Side-chain substitutions in a minibinder designed against a DUF234 domain-containing protein

The starting design was a helical minibinder of 65 residues, modelled with its first and third helices lying against a DUF234 domain-containing protein from Mobiluncus mulieris.

Target sequence: MYTGRAAFQATVAPELNSFMGLGFEQIVADLFDRANTAGELAESYPTRGRWWGTDPDTRQAEEIDLVAGSKTTTLFMEAKWVNRPIGLDVLETLERRSTLVPTPRKRQKHYAIYAKQGFTSELVALAEKRPDLALYSFL

Starting design: QSIIELLKKHYDITIKYLKEAADNGDEEAKEALKIIEKKKDPRKDPIAMFLLFDVAMKILKKEEQ

Predicted starting complex, target first:
């Protein structure tokens, strides 16, 4: 048994098991908050949070990782930490979920997807045509 | 407690584990350490830290199978 393995297994792994599926979207949320506070985004977003609801057609619980609101824009964000390029299916799911979020005034909808290993060529090409869609890869 | 602070708390132990795994031939550990070696300050890069922990957990799970 490695000395490093024993220490990691005993002290680190128990604390991380509850975070591994949720940790990446928390990182993305923290990075968003820092950029928003620093004035580095295209708009100021005074509100943001996780959204949870039920799709009335399917009766299924739905969740959006981060929803931020400005005076003119609702920004819908999804974070994916997977070992594959992210494709159109993730955008389509995010767009569908966004229709469930109450929008008390006409606000334009913007979308951002954060991925571990990037995006399919189809999604990249779409984002080049759509100013309301932003793609961020980390590796 | 934020995930970023938790990752900082356990950085040294995790690096030690990954170095031992790499010395014993684990290719995922070697790749993760190469990425980290290119960073000026890995502890100030939450994504880099998250990668290290993700790889360490994956290796641990494989060893327990």
């Amino acid at each position: 048994m490695y000395t490093g393995r024993a220490a990691f297994q005993a002290t680190v792994a128990p604390e991380l098991n509850s975070f591994m599926g949720l940790g990446f979207e928390q990182i993305v949320a923290d990075l968003f908050d820092r950029a928003n506070t620093a004035g580095e985004l295209a708009e100021s977003y005074p509100t943001r949070g996780r959204w949870w609801g039920t799709d009335p057609d399917t009766r299924q619980a739905e969740e959006i990782d981060l929803v931020a609101g400005s005076k003119t824009t609702t920004l819908f964000m999804e974070a994916k930490w997977v070992n594959r390029p992210i494709g159109l299916d993730v955008l389509e799911t995010l767009e569908r979920r966004s229709t469930l979020v109450p929008t008390p005034r006409k606000r334009q909808k913007h979308y951002a997807i954060y991925a571990k290993q990037g995006f399919t060529s189809e999604l990249v090409a779409l984002a080049e045509k759509r100013p309301d869609l932003a793609l961020y890869s980390f590796l | 407690q934020s995930i970023i602070e938790l990752l900082k708390k356990h950085y040294d132990i995790t690096i030690k584990y990954l170095k031992e795994a790499a010395d014993n031939g684990d290719e995922e550990a070697k790749e993760a350490l190469k990425i980290i070696e290119k960073k000026k300050d890995p502890r100030k890069d939450p994504i880099a830290m998250f990668l290290l922990f993700d790889v360490a957990m994956k290796i641990l799970k494989k060893e327990e199978q």

Binder helix 1 ran along the target's N-terminal region, passing F8, V12, E15 and F19. Helix 3 reached from target I27, L31 and F138, across W81, to R5 and Q9. All structures and effects on binding described here came from computation rather than experiment. Each mutant was compared with the best sequence then available, called the working design.

1. The first mutant was K16A/M57F. Binder K16, in helix 1, had rested on target T3 and G4, and M57, in helix 3, on target F8 and A13. The mutant was predicted to bind more strongly than the starting design and became the working design. A16 made no stable contact, while F57 kept the methionine's partners and added target L16, N17 and M20. The ring probably filled this largely nonpolar patch better, although neither substitution was tested alone.

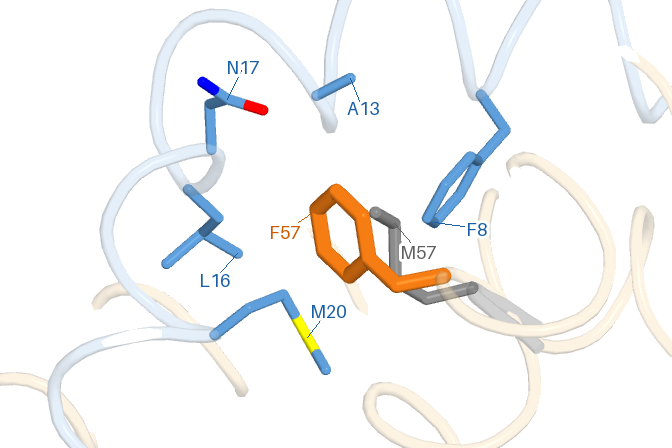
M57F beside target F8, A13, L16, N17 and M20, with the old side chain gray, the new one orange and target residues blue. Each close-up shows one of several predicted models, with close polar atoms joined by dashes; the discussion ignores those that don't recur across predictions.

2. T14M/I47W/L51I altered helices 1 and 3. T14 had touched target F8, while I47 and L51 shared target W81 and F138, and I47 also met F24 and L31. Upon substitution, the complex was predicted to form far less readily. M14 and I51 kept their predecessors' partners, but W47 exchanged target F24 and W81 for V28 and Y114. Tryptophan may have been too bulky to sit as isoleucine had.

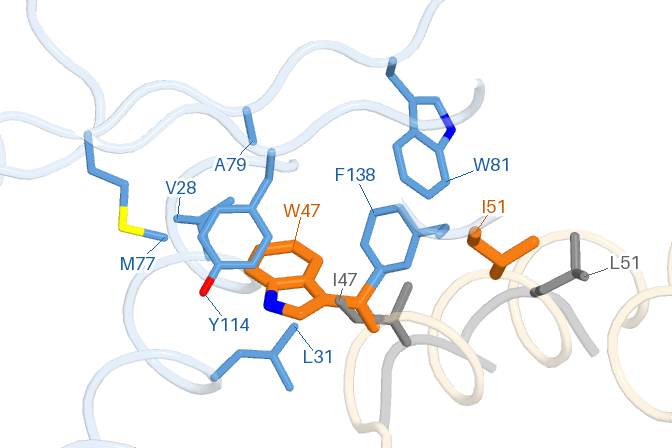
I47W and L51I with target V28, L31, W81, Y114 and F138.

3. I3F/E37A replaced a helix 1 isoleucine lying against target F19, L22 and I27, and a helix 2 glutamate without lasting target contact. Given these substitutions, binding was expected to improve, and both were carried forward. F3 spread over target L16, F19, M20, G23 and I27, whereas A37 remained unengaged. Broader hydrophobic coverage was a plausible cause, though a contribution from E37A could not be excluded.

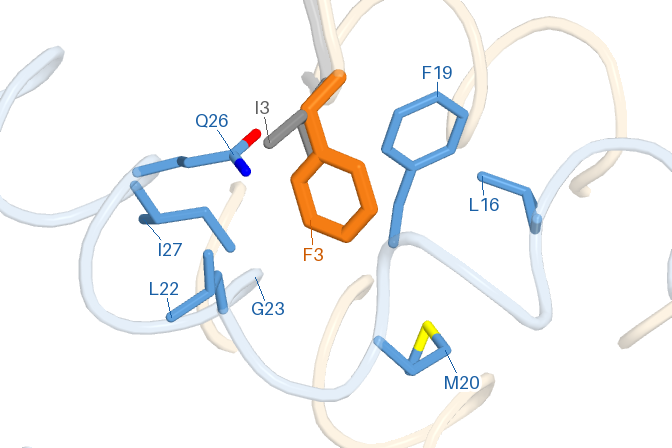
I3F with target L16, F19, M20, L22, G23 and I27.

4. D54N/L60Q changed helix 3, where D54 had hydrogen-bonded to target W81 and L60 had lain against target R5, F8 and Q9. A large impairment was the predicted result. N54 only grazed target M20 and W81, and Q60 no longer reached R5. The lost hydrogen bond and the placing of a polar amide beside target F8 may both have been costly.

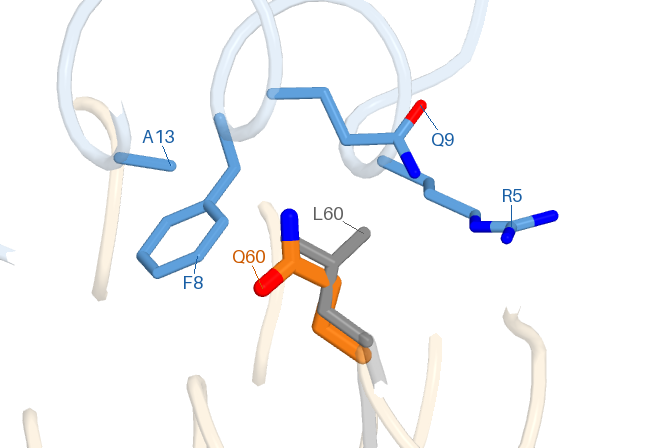
L60Q with target R5, F8, Q9 and A13.

5. T14W/E63Y put aromatic residues where T14 had touched target F8 and where E63, at the end of helix 3, had formed a salt bridge with target R5. Relative to the working design, predicted binding deteriorated sharply. The mutant could not be placed reliably on the target, so no contacts were available to explain the result.

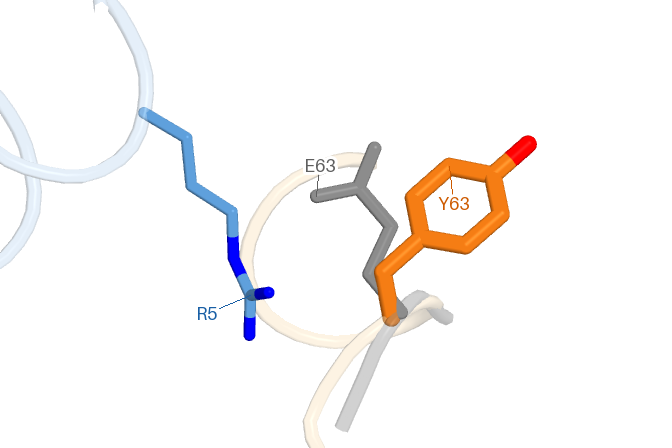
E63Y near target R5, with the mutant superimposed on the earlier design's pose.

6. I35R/I47L/F53I involved helices 2 and 3. I35 had just brushed target L139, I47 had contacted target F24, I27, L31, W81 and F138, and F53 had covered target V12, L16 and M20. This mutant was computed to bind more strongly and became the working design. R35 had no persistent partner, L47 retained target I27, L31 and F138, and I53 retained L16 and M20. Binder D54 also gained a salt bridge to target K116. Helix 3 may have settled more comfortably, but the contacts did not single out a cause.

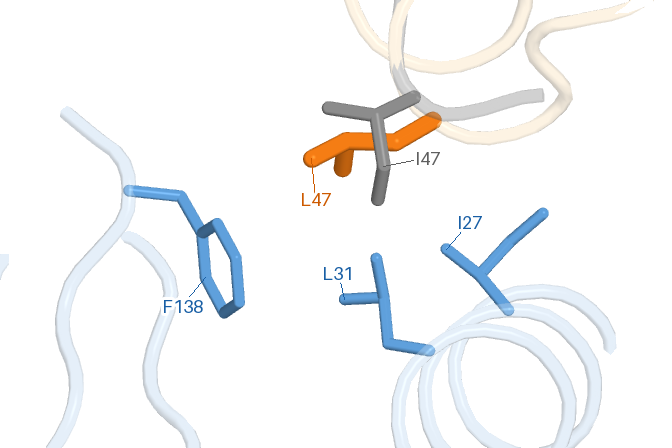
I47L with target I27, L31 and F138, the old binder superimposed on the new pose.

7. F50N/L60E made the face of helix 3 more polar. F50 had sat among target M20, F24, I27 and W81, and L60 against target R5, F8 and Q9. With these substitutions, the modelled complex formed much less readily. N50 lost target M20 and F24, while E60 made hydrogen bonds with target Q9 and, through the backbone, R5. The new bonds apparently could not make up for the nonpolar surface removed.

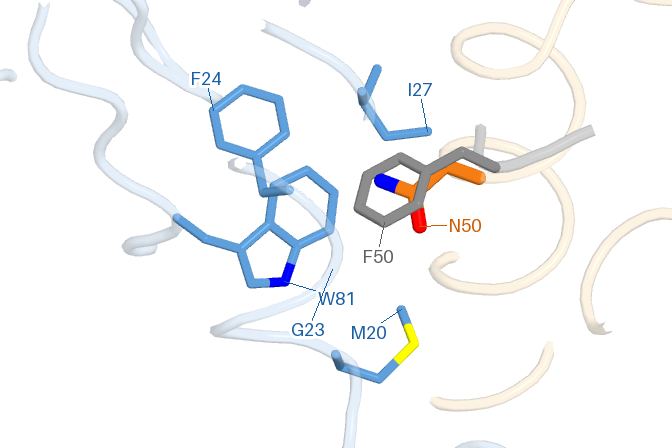
F50N with target M20, F24, I27 and W81.

8. F50Y/E64Y added a hydroxyl to the ring lying among target M20, F24, I27 and W81, and replaced a helix 3 glutamate hydrogen-bonded to target Q9. Binding was expected to be greatly diminished. Y50 kept its neighbours and hydrogen-bonded to the backbone of target M20, whereas Y64 lost target Q9 and merely skimmed R5. Either the cost of stripping water from the Y50 hydroxyl or the missing bond to Q9 could have been responsible.

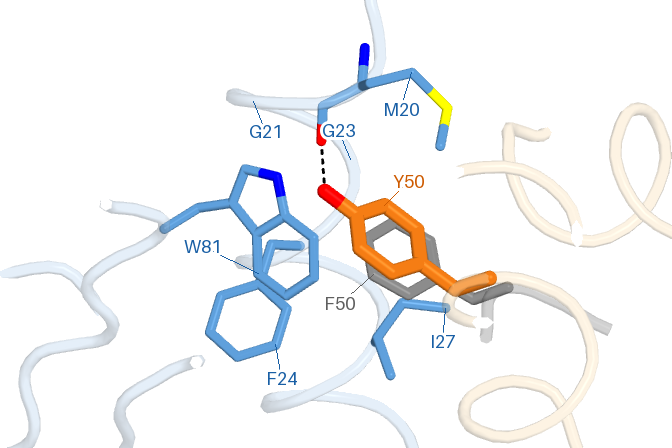
F50Y with target M20, G23, F24, I27 and W81.

9. L51F/E63R replaced the leucine resting on target W81 and reversed the charge paired with target R5. The calculation pointed to a severe impairment. F51 kept target W81 and added F138, while R63 brought a positive charge close to target R5. Repulsion in place of a salt bridge probably outweighed any benefit of the extra packing.

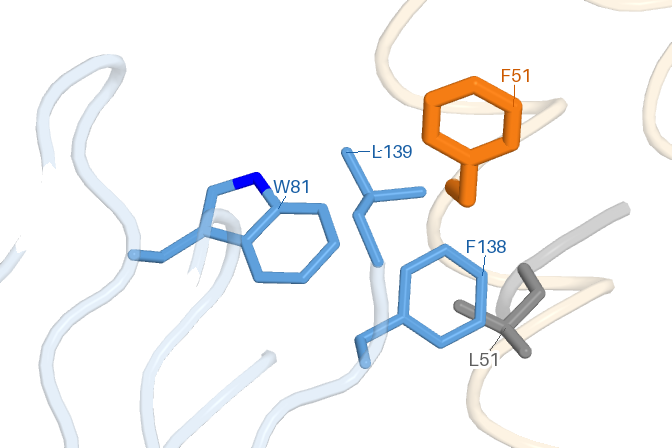
L51F with target W81, F138 and L139.

10. F3W/E63F enlarged the ring covering target L16, F19, M20, G23 and I27, and exchanged the acidic partner of target R5 for phenylalanine. Compared with the working design, computed binding worsened greatly. W3 gained target L22 and a hydrogen bond to the F19 backbone, but left L16 and M20. F63 touched target R5 without pairing its charge, and binder K9 lost its salt bridge to target E15. The indole may have displaced helix 1, compounding the loss at position 63.

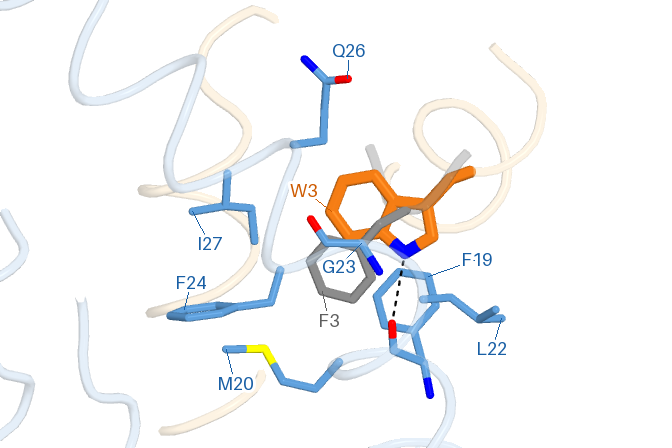
F3W with target F19, M20, L22, G23 and I27.

11. K44Q/P46R/F57Q affected helix 3 and the preceding loop. K44 had lightly touched target R34, P46 had grazed target I27, D30 and R34, and F57 had occupied the patch between target F8 and M20. After substitution, the complex was predicted to form far less readily. Q44 held no steady contact, R46 met target I27 and formed a salt bridge with D30, and Q57 kept only target L16. Emptying the hydrophobic patch probably cost more than a peripheral ion pair returned.

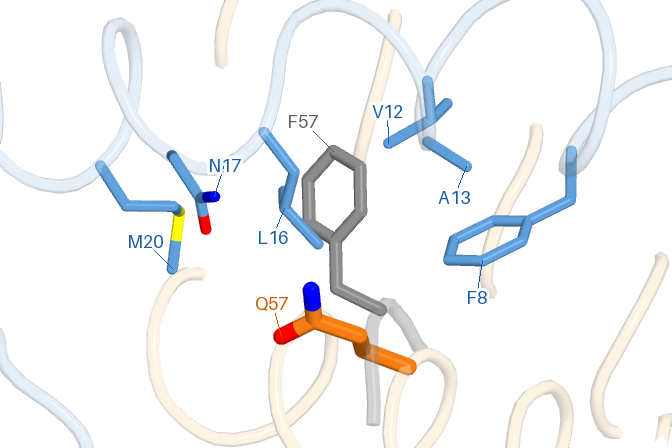
F57Q with target F8, A13, L16, N17 and M20.

12. I13T/L51M changed a helix 1 isoleucine lying on target A7, F8 and V12, together with the leucine on target W81. The model anticipated much weaker binding. M51 retained target W81 and reached L139, but T13 lost target F8. Threonine was perhaps too short and polar for this surface, although the more flexible methionine may also have contributed.

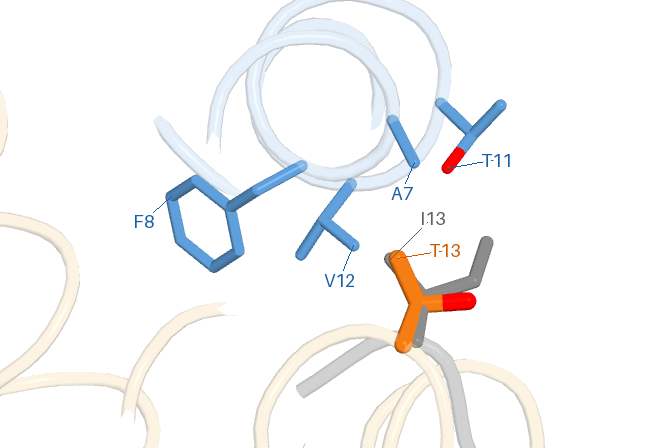
I13T with target A7, F8, T11 and V12.

13. Q1K/H10Y/D54L combined a change at the unengaged N-terminus with changes in both interface helices. H10 had touched target V12 and L16 and hydrogen-bonded to E15, while D54 had bonded to target W81 and K116. A large impairment was predicted. K1 stayed unengaged, Y10 lay against target V12, E15 and F19, and L54 against target W81 and F138. The hydrogen bonds and salt bridge were gone, suggesting that packing alone could not replace them.

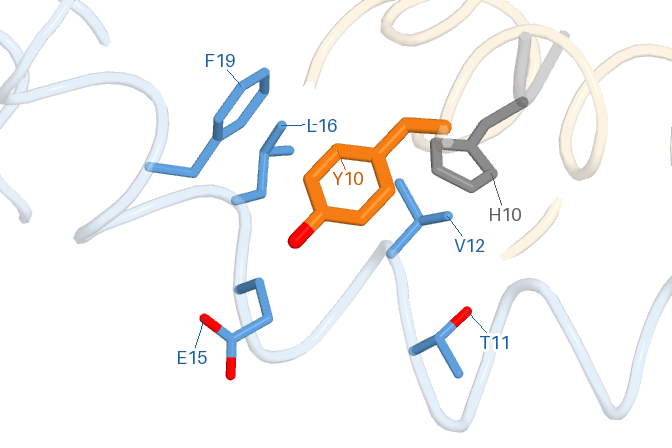
H10Y with target V12, E15, L16 and F19.

14. L6M/Y17Q lay within helix 1, where L6 had contacted target L16 and Y17 had covered target G4, R5 and F8. Against the working design, predicted binding fell steeply. No dependable arrangement of the complex emerged, so any role for the missing tyrosine ring remained conjecture.

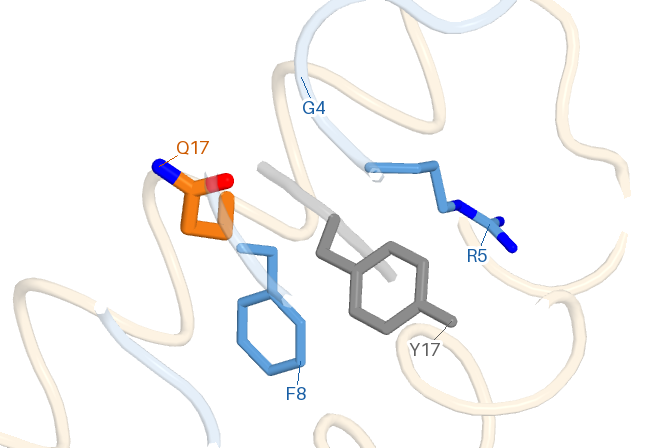
Y17Q with target G4, R5 and F8.

15. Y17T/E20S shortened the tyrosine on target G4, R5 and F8, and the glutamate a turn away, which had touched target G4 and hydrogen-bonded to the R5 backbone. The mutant was predicted to bind far less strongly than the working design. T17 kept target F8 and bonded to the G4 backbone but lost R5, and S20 made no lasting contact. The smaller side chains probably lacked the reach to hold the target's N-terminal region.

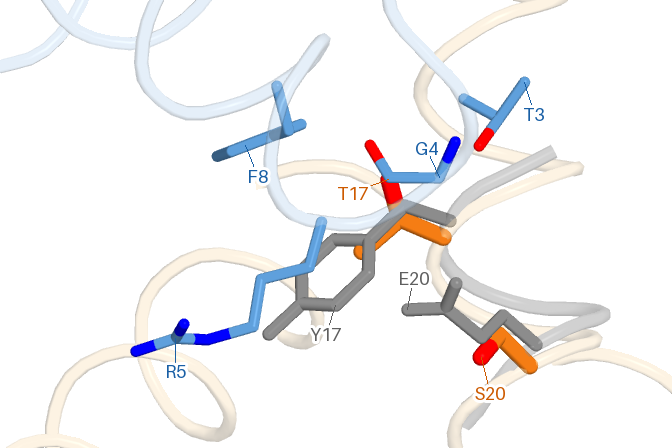
Y17T and E20S with target T3, G4, R5 and F8.

16. E20Y/L60D replaced the glutamate bonded to the backbone of target R5 and the leucine against target R5, F8 and Q9. Upon these changes, the modelled complex formed much less readily. Y20 scarcely reached target T3 and G4. D60 still touched target F8 and gained polar bonds to R5 and Q9, including a salt bridge, but binder I13 and T14 lost contact with F8. The missing E20 hydrogen bond and looser packing around target F8 were plausible causes.

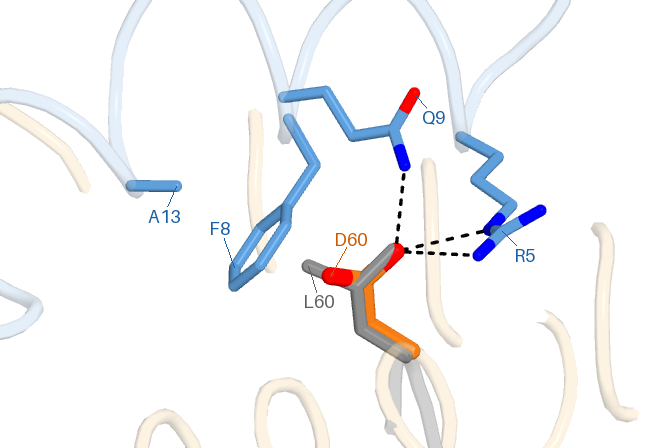
L60D with target R5, F8, Q9 and A13.

17. I53V/F57M trimmed the isoleucine on target L16 and M20, and restored methionine where F57 had contacted target F8, A13, L16, N17 and M20. Given this pair, binding was expected to be greatly reduced. V53 kept its partners, whereas M57 no longer reached target M20. This agreed with the first mutant in suggesting a preference for phenylalanine, though the smaller valine may also have loosened the fit.

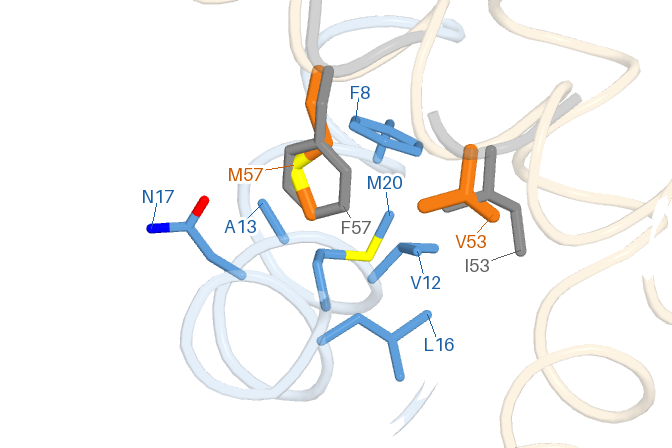
F57M and I53V with target F8, V12, A13, L16, N17 and M20.

The best design overall was mutant 6, which had accumulated I3F/K16A/I35R/E37A/I47L/F53I/M57F. It was predicted to bind far better than the starting design, and its interface was modelled with confidence.

Final design: QSFIELLKKHYDITIAYLKEAADNGDEEAKEALKRIAKKKDPRKDPLAMFLLIDVAFKILKKEEQ

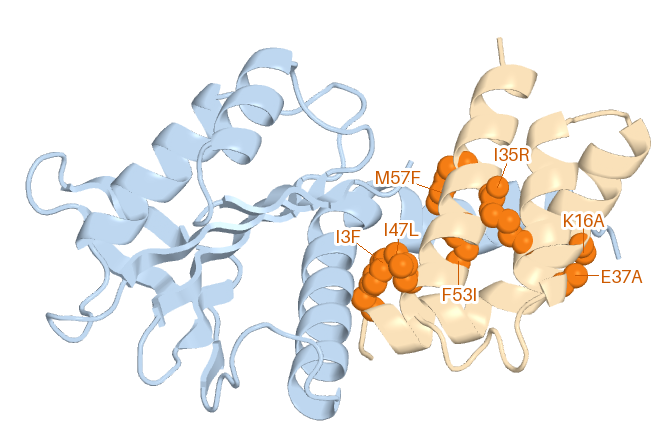
The final complex, with the target pale blue, the binder pale orange and side chains that differ from the start shown as orange spheres.

Because substitutions were always made together, the preferences of single positions remained inferences. The predictions favored a closely fitted hydrophobic face, with phenylalanine at binder positions 3, 50 and 57 around target M20, and medium-sized aliphatic residues at 47, 51 and 53. They also favored keeping binder I13, Y17 and L60 around target F8. Among polar contacts, they favored binder K9 and H10 at target E15, E20 at the backbone of target R5, D54 at target W81 and K116, E63 at target R5, and E64 at target Q9. They weighed against tryptophan at binder positions 3, 14 or 47, polar replacements at 13, 50, 57 or 60, shorter side chains at 17 and 20, and loss of the acid at 54 or 63, even where the replacement made new contacts of its own.